Substitutions in a nanobody designed against a Rhizobium response regulatory domain-containing protein

Target sequence: MRILLVEDNILLGGALQEHLSSMGWDVIWVTGYRLGADILCRMSFDIICLDRRLPDGDGFDLLRRGLARCPTIIMSAFDQLSDRLEAKRLGAADYLIKPFRLEKLTHRIGLLAGLEPSRVPALSPSRP

Starting nanobody (VHH) sequence: DVQLVESGGGLVQPGGSLRLSCAYSGSSIKFIALDWYRQAPGKERELVAGILFDKYGYADSTNYADSVKGRFTISRDSAKNTVYLQMNSLKPEDTAVYYCNAIAQRNRPLEPYWGQGTQVTVSS

Folding the sequences together gives this model.
């Protein structure tokens, strides 16, 4: 399974890439909109993890341009209703509010990819 | 740092052939793509041919612009750290500066690397 990670924060992006790679997934990590768009024109992905705010553009524009042709998880520091509604309108599969546990992301990816439950670590109890 | 150096450009008559070389260097390179682009005067840079790599670093597939299919062939000699573009049946519209490009993950985030370019001129 190949994942595009679009995240400009080096500490978070590095932790995400390492954690997702530990699941045996092939993780391509970009830190900006333009390179993300270029890569999406060249390669197919099974999942996209996409930060909305990027130094050189709006991550939602990858969805608006139709470049995100697979399940896309939005990662955002803000939980505004307008942003959630726009993400849904653009076809995002999920919307995660930062900060989140790394295991929450791997769990959501596993569900979207239809993986066997044994390959998707359970979340620690009681959180949505 | 990934370094790319193109060579093999020149002046050729229509119908002729050229082989471009791109020598790449750098340690611990995980390639995602090795590509040839071109830019004609007054035009935007466009992808000509590319090699995509799998997660193990092996060449997975090749792709070509429609305008060069059947005439151009991309290949790689990994022992020589060189990617080639064999250009046959050249036409005046193939006149451009040709660039080697690598997309690689050396320091975790993906980074594109470009060569300086080599001029190809197809003229009678």
């Amino acid at each position: 399974m190949r994942i595009l990670l679009v995240e400009d924060n080096i500490l978070l992006g590095g932790a995400l890439q390492e954690h997702l790679s530990s699941m045996g997934w092939d993780v391509i990590w970009v830190t900006g909109y333009r390179l993300g768009a270029d890569i999406l024109c060249r390669m197919s992905f099974d999942i996209i993890c996409l930060d909305r705010r990027l130094p050189d553009g709006d991550g939602f524009d990858l969805l608006r341009r139709g470049l995100a042709r697979c399940p896309t998880i939005i990662m955002s520091a803000f939980d505004q209703l307008s942003d959630r509604l726009e993400a849904k309108r653009l076809g995002a599969a999920d919307y995660l509010i930062k900060p989140f546990r790394l295991e929450k992301l791997t769990h959501r990816i596993g569900l979207l990819a239809g993986l066997e439950p044994s390959r998707v670590p359970a979340l620690s109890p009681s959180r949505p | 740092d990934v370094q790319l150096v193109e060579s093999g450009g020149g002046l050729v008559q229509p119908g002729g052939s050229l082989r471009l070389s791109c020598a790449y260097s750098g340690s611990s390179i995980k390639f995602i793509a090795l590509d040839w682009y071109r830019q004609a005067p007054g035009k935007e840079r466009e992808l000509v041919a590319g090699i995509l790599f799998d997660k193990y670093g092996y060449a997975d597939s090749t792709n070509y612009a429609d305008s060069v299919k059947g005439r151009f062939t991309i290949s790689r000699d990994s022992a020589k750290n060189t990617v080639y573009l064999q250009m046959n049946s050249l036409k005046p519209e193939d006149t451009a500066v040709y660039y080697c490009n690598a997309i690689a993950q050396r320091n975790r985030p993906l980074e594109p690397y470009w060569g300086q370019g080599t001029q190809v001129t197809v003229s009678s």

The site on this Rhizobium protein centres on a strand carrying target Asp26, Ile28, Trp29 and Val30 and a helix carrying target Leu35, Ile39 and Arg42. Numbering runs sequentially along each chain, without an antibody scheme, and residues not marked as the target's belong to the nanobody. All structures and effects on binding are computed from a model's assessment of the interface, not measured. Each mutant is compared with the parent sequence, the best design at that point.

The mutant p.Tyr58Pro + p.Leu110Val is predicted to be tolerated, leaving the parent sequence in place. In CDR3, Val110 keeps the backbone hydrogen bond to target Trp29 but no longer reaches target Ile28 or Ile39. Position 58 in CDR2 has no stable contact either way. The preserved backbone pairing may cushion the loss of packing.

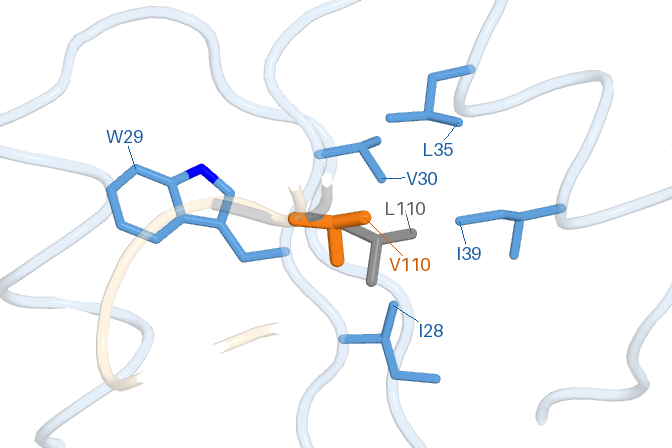
The substitution p.Leu110Val is shown with the old side chain gray, the new one orange, and target Ile28, Trp29, Val30, Leu35 and Ile39 blue. In every panel, a dashed line is a polar contact in that particular model; the discussion ignores those that don't recur across predictions.

In CDR1, p.Asp35Asn is predicted to be damaging. The salt bridge to target Arg42 becomes a hydrogen bond, and Lys30 and Ile32 lose their respective contacts with target Asp26 and Ile28. Because asparagine is nearly the same shape as aspartate, the missing charge is the likely cause.

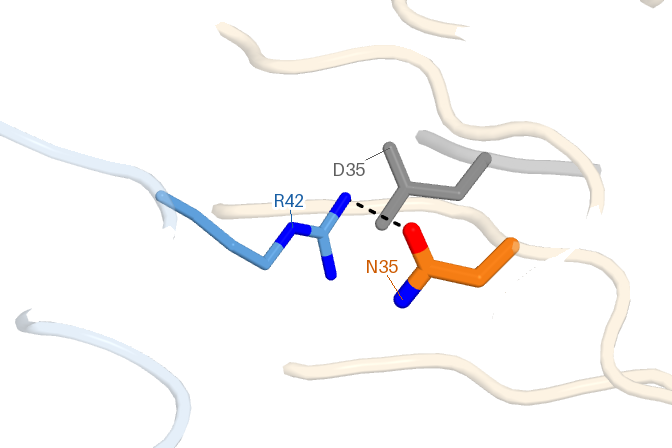
The substitution p.Asp35Asn is shown beside target Arg42.

At the same position, p.Asp35Tyr is predicted to be severely damaging. The nanobody can no longer be placed reliably on the target. A bulky, neutral ring presumably cannot replace the small acid that pairs with target Arg42.

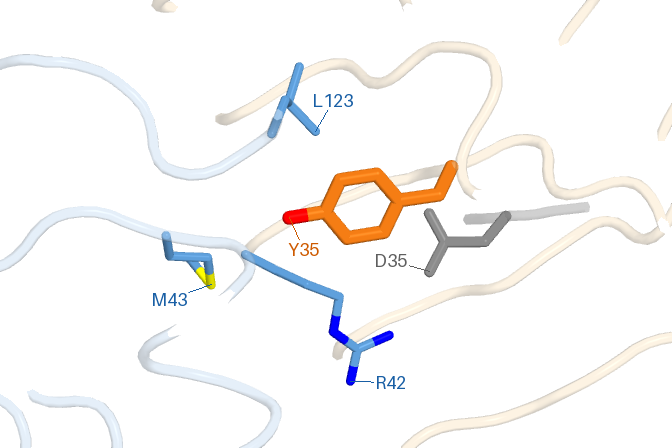
The substitution p.Asp35Tyr appears with target Arg42, Met43 and Leu123.

The CDR3 substitution p.Leu110Tyr is predicted to be advantageous and enters the parent sequence. Tyrosine retains the backbone bond to target Trp29 and rests against target Val30 and Ile39, giving up leucine's contacts with target Ile28 and Leu35. Ile103 now reaches target Ile28, while the backbones of Arg106 and Arg108 bond to target Gln17. The larger ring may seat the whole loop better.

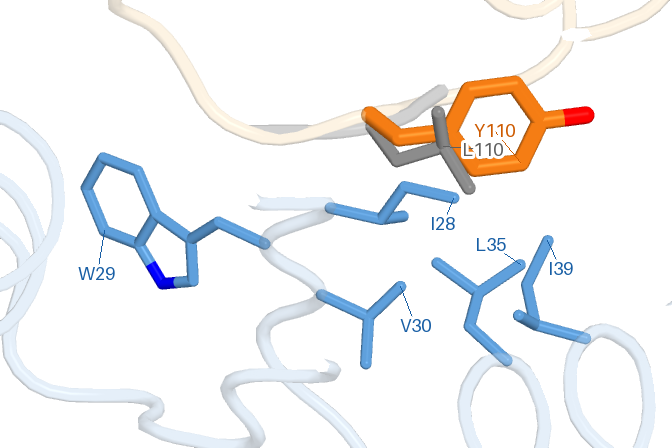
Target Ile28, Trp29, Val30, Leu35 and Ile39 are drawn around p.Leu110Tyr.

The pair p.Lys30Arg + p.Tyr56Phe is predicted to be damaging. Lys30 in CDR1 forms a salt bridge with target Asp26, which arginine only grazes despite its equal charge. Neither ring at CDR2 position 56 makes a lasting contact, and contacts elsewhere with target Arg2, Gln17 and Ile28 are lost. The broken bridge may contribute, but the substitutions are not separated.

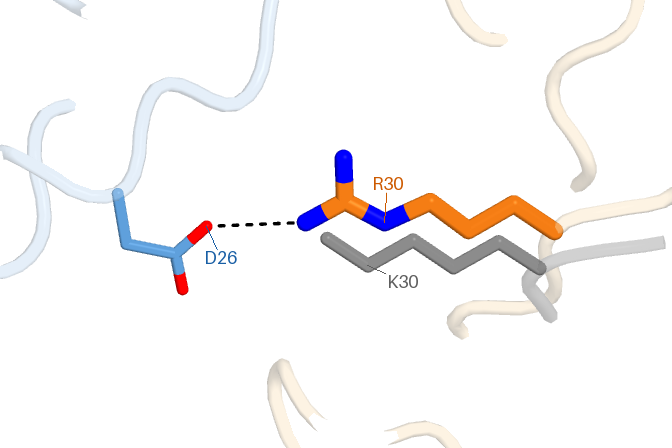
The substitution p.Lys30Arg is shown near target Asp26, with the earlier nanobody superimposed on the new pose.

Combining p.Leu52Glu + p.Gln105Trp is predicted to be damaging. Leu52 in CDR2 lies against target Arg42 and Met43, whereas glutamate hardly engages them, despite the nearby positive charge. In CDR3, Trp105 replaces a hydrogen bond to the target Val27 backbone with packing against target Asp26 and Val27, and the Lys30 salt bridge disappears. Either exchange could be responsible.

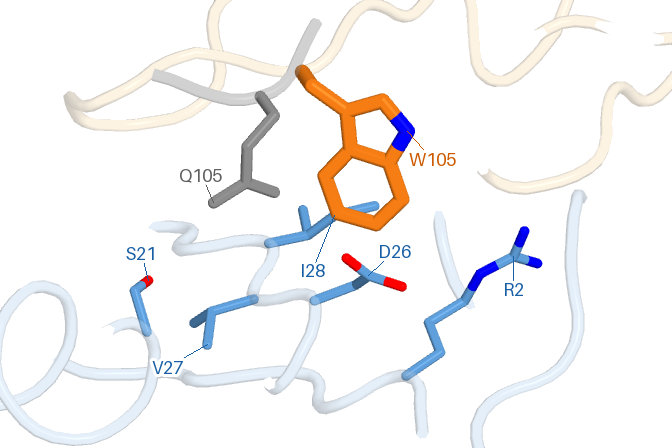
The substitution p.Gln105Trp is drawn with target Asp26, Val27, Ile28 and their neighbours.

In CDR2, p.Phe53Tyr + p.Tyr56Arg is predicted to be advantageous, and both substitutions are carried forward. Position 53 keeps its backbone hydrogen bond to target Arg2, and position 56 still has no consistent partner. The contacts do not explain the gain.

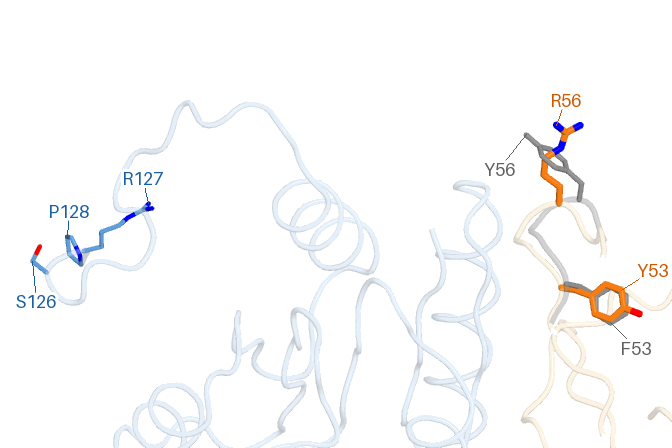
The pair p.Phe53Tyr + p.Tyr56Arg appears with target Ser126, Arg127 and Pro128.

The CDR2 substitution p.Gly50Met is predicted to be severely damaging. Both residues only brush target Arg42, but that arginine changes partners, leaving Leu47, Leu52 and Asn63 for Tyr37 and Asn101. Glycine probably leaves room for a favourable arrangement that methionine disturbs.

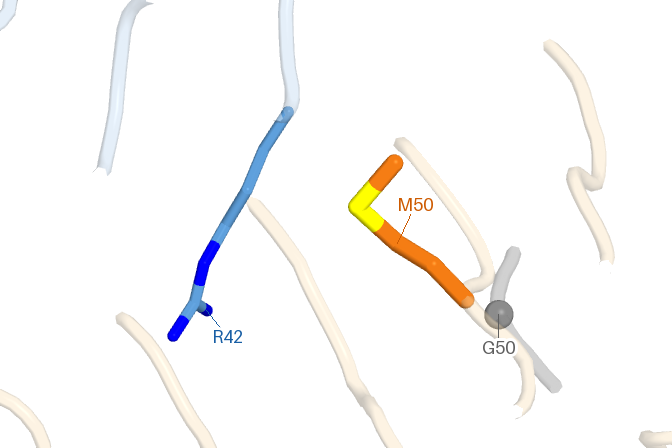
Target Arg42 is shown with p.Gly50Met.

In CDR3, p.Ile103Leu is predicted to be damaging. The side chain keeps target Ile39 but trades target Ile28 on the strand for target Leu35 on the helix. Tyr110 loses target Val30, and hydrogen bonds from Asn63 and Arg106 lapse, although Arg108 gains contacts. Moving a branch point seems enough to shift the loop.

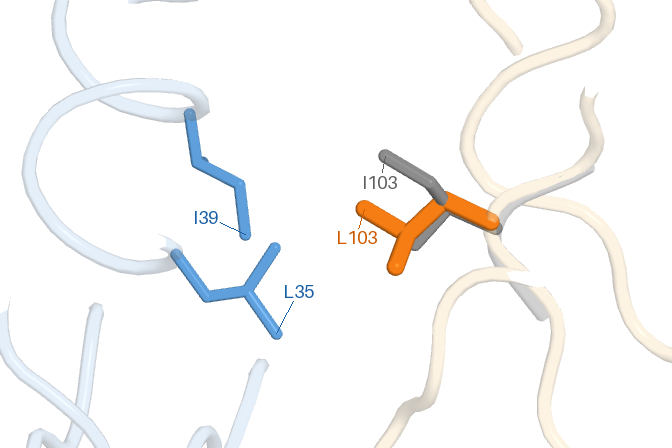
The substitution p.Ile103Leu is shown with target Leu35 and Ile39, the earlier nanobody overlaid on the new pose.

The mutant p.Asp54Leu + p.Arg106His is predicted to be severely damaging. In the parent sequence, Asp54 in CDR2 sits at the edge of contact with target Arg2, and the Arg106 backbone in CDR3 bonds to target Gln17. The mutant yields no dependable complex, so the cause remains unclear.

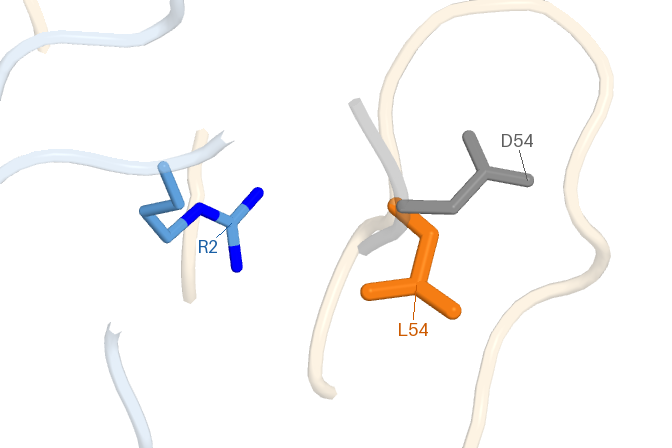
The substitution p.Asp54Leu is overlaid on the earlier pose beside target Arg2.

Together, p.Lys55Glu + p.Arg108Gly are predicted to be advantageous and join the parent sequence. Glu55 in CDR2 turns a marginal contact with target Asp26 into packing, despite their like charges, while CDR3 position 108 stays peripheral. Ile32, Ile103 and Tyr110 gain target Ile39, Leu35 and Ile28, respectively, as some contacts with target Arg2, Arg42 and Met43 fade. The benefit may therefore come indirectly, through hydrophobic repacking.

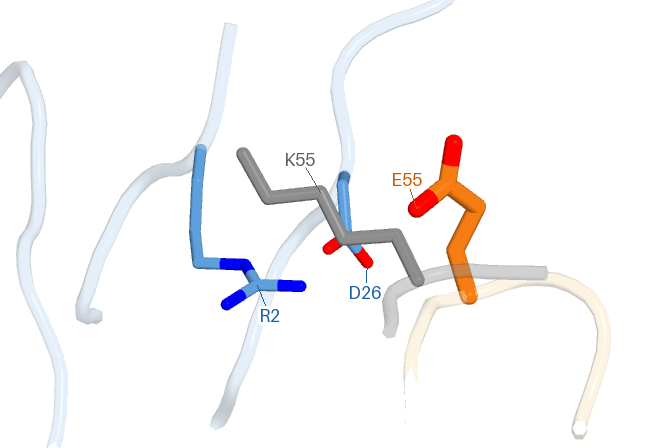
Target Arg2 and Asp26 accompany p.Lys55Glu, with the earlier nanobody superimposed on the new pose.

The combination p.Ile32Leu + p.Asp35Thr + p.Tyr53Pro + p.Tyr110Asp is predicted to be severely damaging. With all three CDRs altered, no trustworthy pose emerges. Removing the acid that pairs with target Arg42 and placing a charge where Tyr110 meets hydrophobic target Ile28 are both plausible causes.

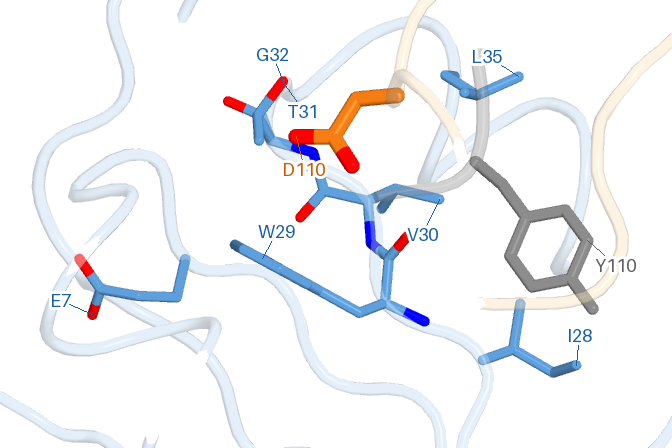
The substitution p.Tyr110Asp is overlaid on the earlier pose near target Ile28, Trp29, Val30 and Leu35.

On its own, p.Asp35Ser is predicted to be damaging. A hydrogen bond replaces the salt bridge to target Arg42, with other contacts unchanged. As with asparagine, a neutral polar group appears to be an incomplete replacement for the charge.

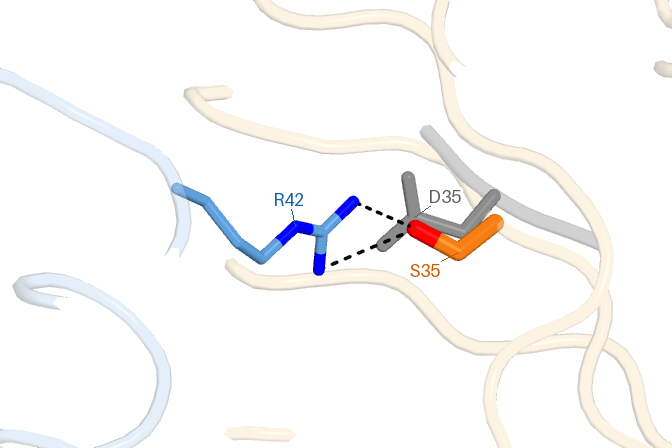
The substitution p.Asp35Ser is drawn next to target Arg42.

The mutant p.Ala33Pro + p.Leu52Ile + p.Gly108Arg + p.Pro109Glu is predicted to be severely damaging. Position 33 in CDR1 remains marginal, Ile52 keeps target Met43 but loses target Arg42, and Glu109 lacks proline's contact with target Ile10. Arg108 makes extensive new contacts, including a salt bridge to target Glu18, so added contacts need not mean a better design. No single substitution can be blamed.

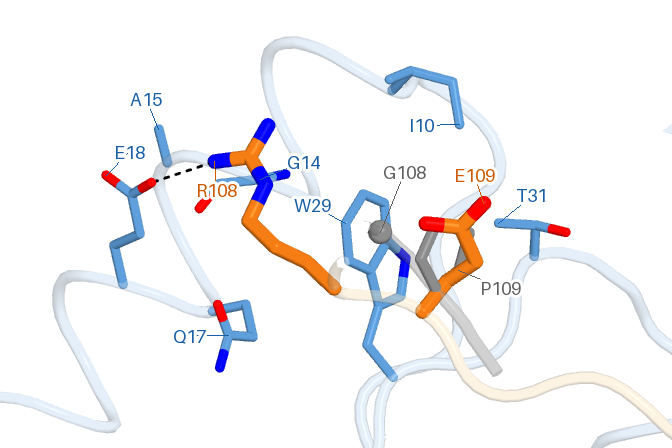
The pair p.Gly108Arg + p.Pro109Glu appears with target Ile10, Gly14, Gln17, Glu18, Trp29 and Thr31.

In CDR3, p.Tyr110Asn is predicted to be damaging. Asparagine preserves the contacts with target Ile28 and Trp29 and adds a hydrogen bond to the latter's backbone. However, Ile32 and Ile103 lose target Ile39 and Leu35, respectively, while contacts with target Arg2, Arg42 and Met43 return. The ring may help organise neighbouring hydrophobic packing.

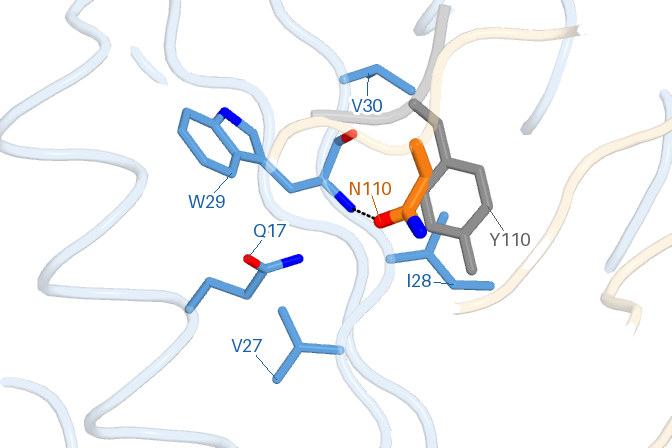
Target Gln17, Ile28, Trp29 and Val30 are drawn around p.Tyr110Asn.

The pair p.Ile32Val + p.Pro109Leu is predicted to be severely damaging. The shorter Val32 touches target Met43 instead of target Ile28 and Ile39. Leu109 keeps target Trp29 and Thr31 but exchanges target Ile10 for target Val30. Reduced reach in CDR1, lost rigidity in CDR3 or both may be responsible.

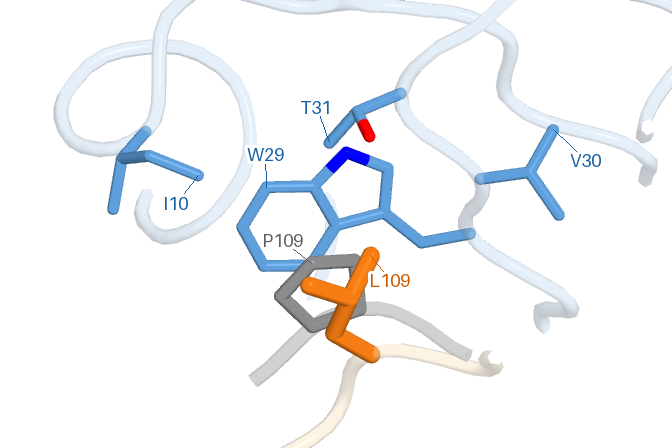
The substitution p.Pro109Leu is shown with target Ile10, Trp29, Val30 and Thr31.

Combining p.Asp54Gly + p.Tyr110Asn is predicted to be severely damaging. The model finds no reliable placement. Since Asn110 alone costs less in the same parent sequence, Gly54 appears to add harm. Asp54 only skims target Arg2, so greater CDR2 flexibility or lost long-range attraction could be involved.

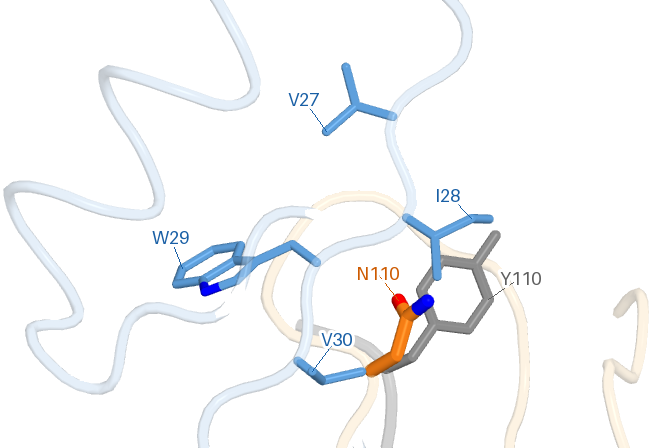
The substitution p.Tyr110Asn appears beside target Val27, Ile28, Trp29 and Val30.

The mutant p.Ile51Tyr + p.Gly57Ala + p.Glu111Leu + p.Pro112Glu is predicted to be advantageous and is retained. CDR2 positions 51 and 57 make no stable contact before or after, and CDR3 position 111 stays peripheral. Where Pro112 only grazes target Leu35, glutamate forms a salt bridge with target Arg34, although it also approaches the like charge of target Asp38. Asp54 gains a salt bridge to target Arg2, Arg56 settles against that same arginine, and Glu55 stops packing against target Asp26. The new bridges may explain the gain, but no substitution is isolated.

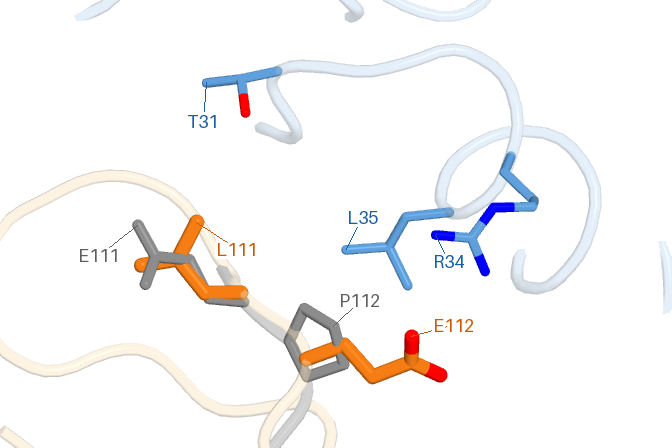
The pair p.Glu111Leu + p.Pro112Glu is drawn with target Thr31, Arg34 and Leu35.

This last mutant is the best design overall, with a confidently modelled interface and predicted binding far better than that of the start. It carries p.Ile51Tyr + p.Phe53Tyr + p.Lys55Glu + p.Tyr56Arg + p.Gly57Ala + p.Arg108Gly + p.Leu110Tyr + p.Glu111Leu + p.Pro112Glu.

Final nanobody sequence: DVQLVESGGGLVQPGGSLRLSCAYSGSSIKFIALDWYRQAPGKERELVAGYLYDERAYADSTNYADSVKGRFTISRDSAKNTVYLQMNSLKPEDTAVYYCNAIAQRNGPYLEYWGQGTQVTVSS

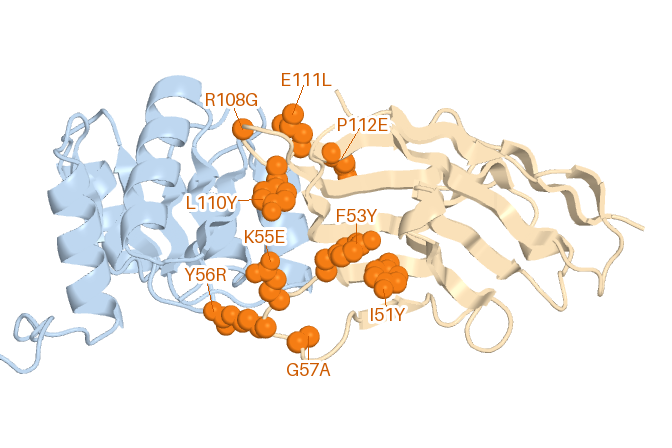
The final complex is shown with the target pale blue, the nanobody pale orange and the side chains that differ from the start as orange spheres.

Against this target, the predictions favour an acid at position 35 to pair with target Arg42, with Leu52 alongside and space left by Gly50. Over the hydrophobic strand and helix, they favour isoleucine at 103 and tyrosine at 110, whose backbone pairs with target Trp29. Ile32 and Pro109 also seem worth keeping, although they are changed only in combinations. At the rim, the best model pairs Asp54 with target Arg2, Arg56 with target Asp46 and Glu112 with target Arg34, with their separate contributions unresolved. The predictions argue against neutralising position 35, adding bulk at 50, altering the branching at 103 or placing a small polar side chain at 110.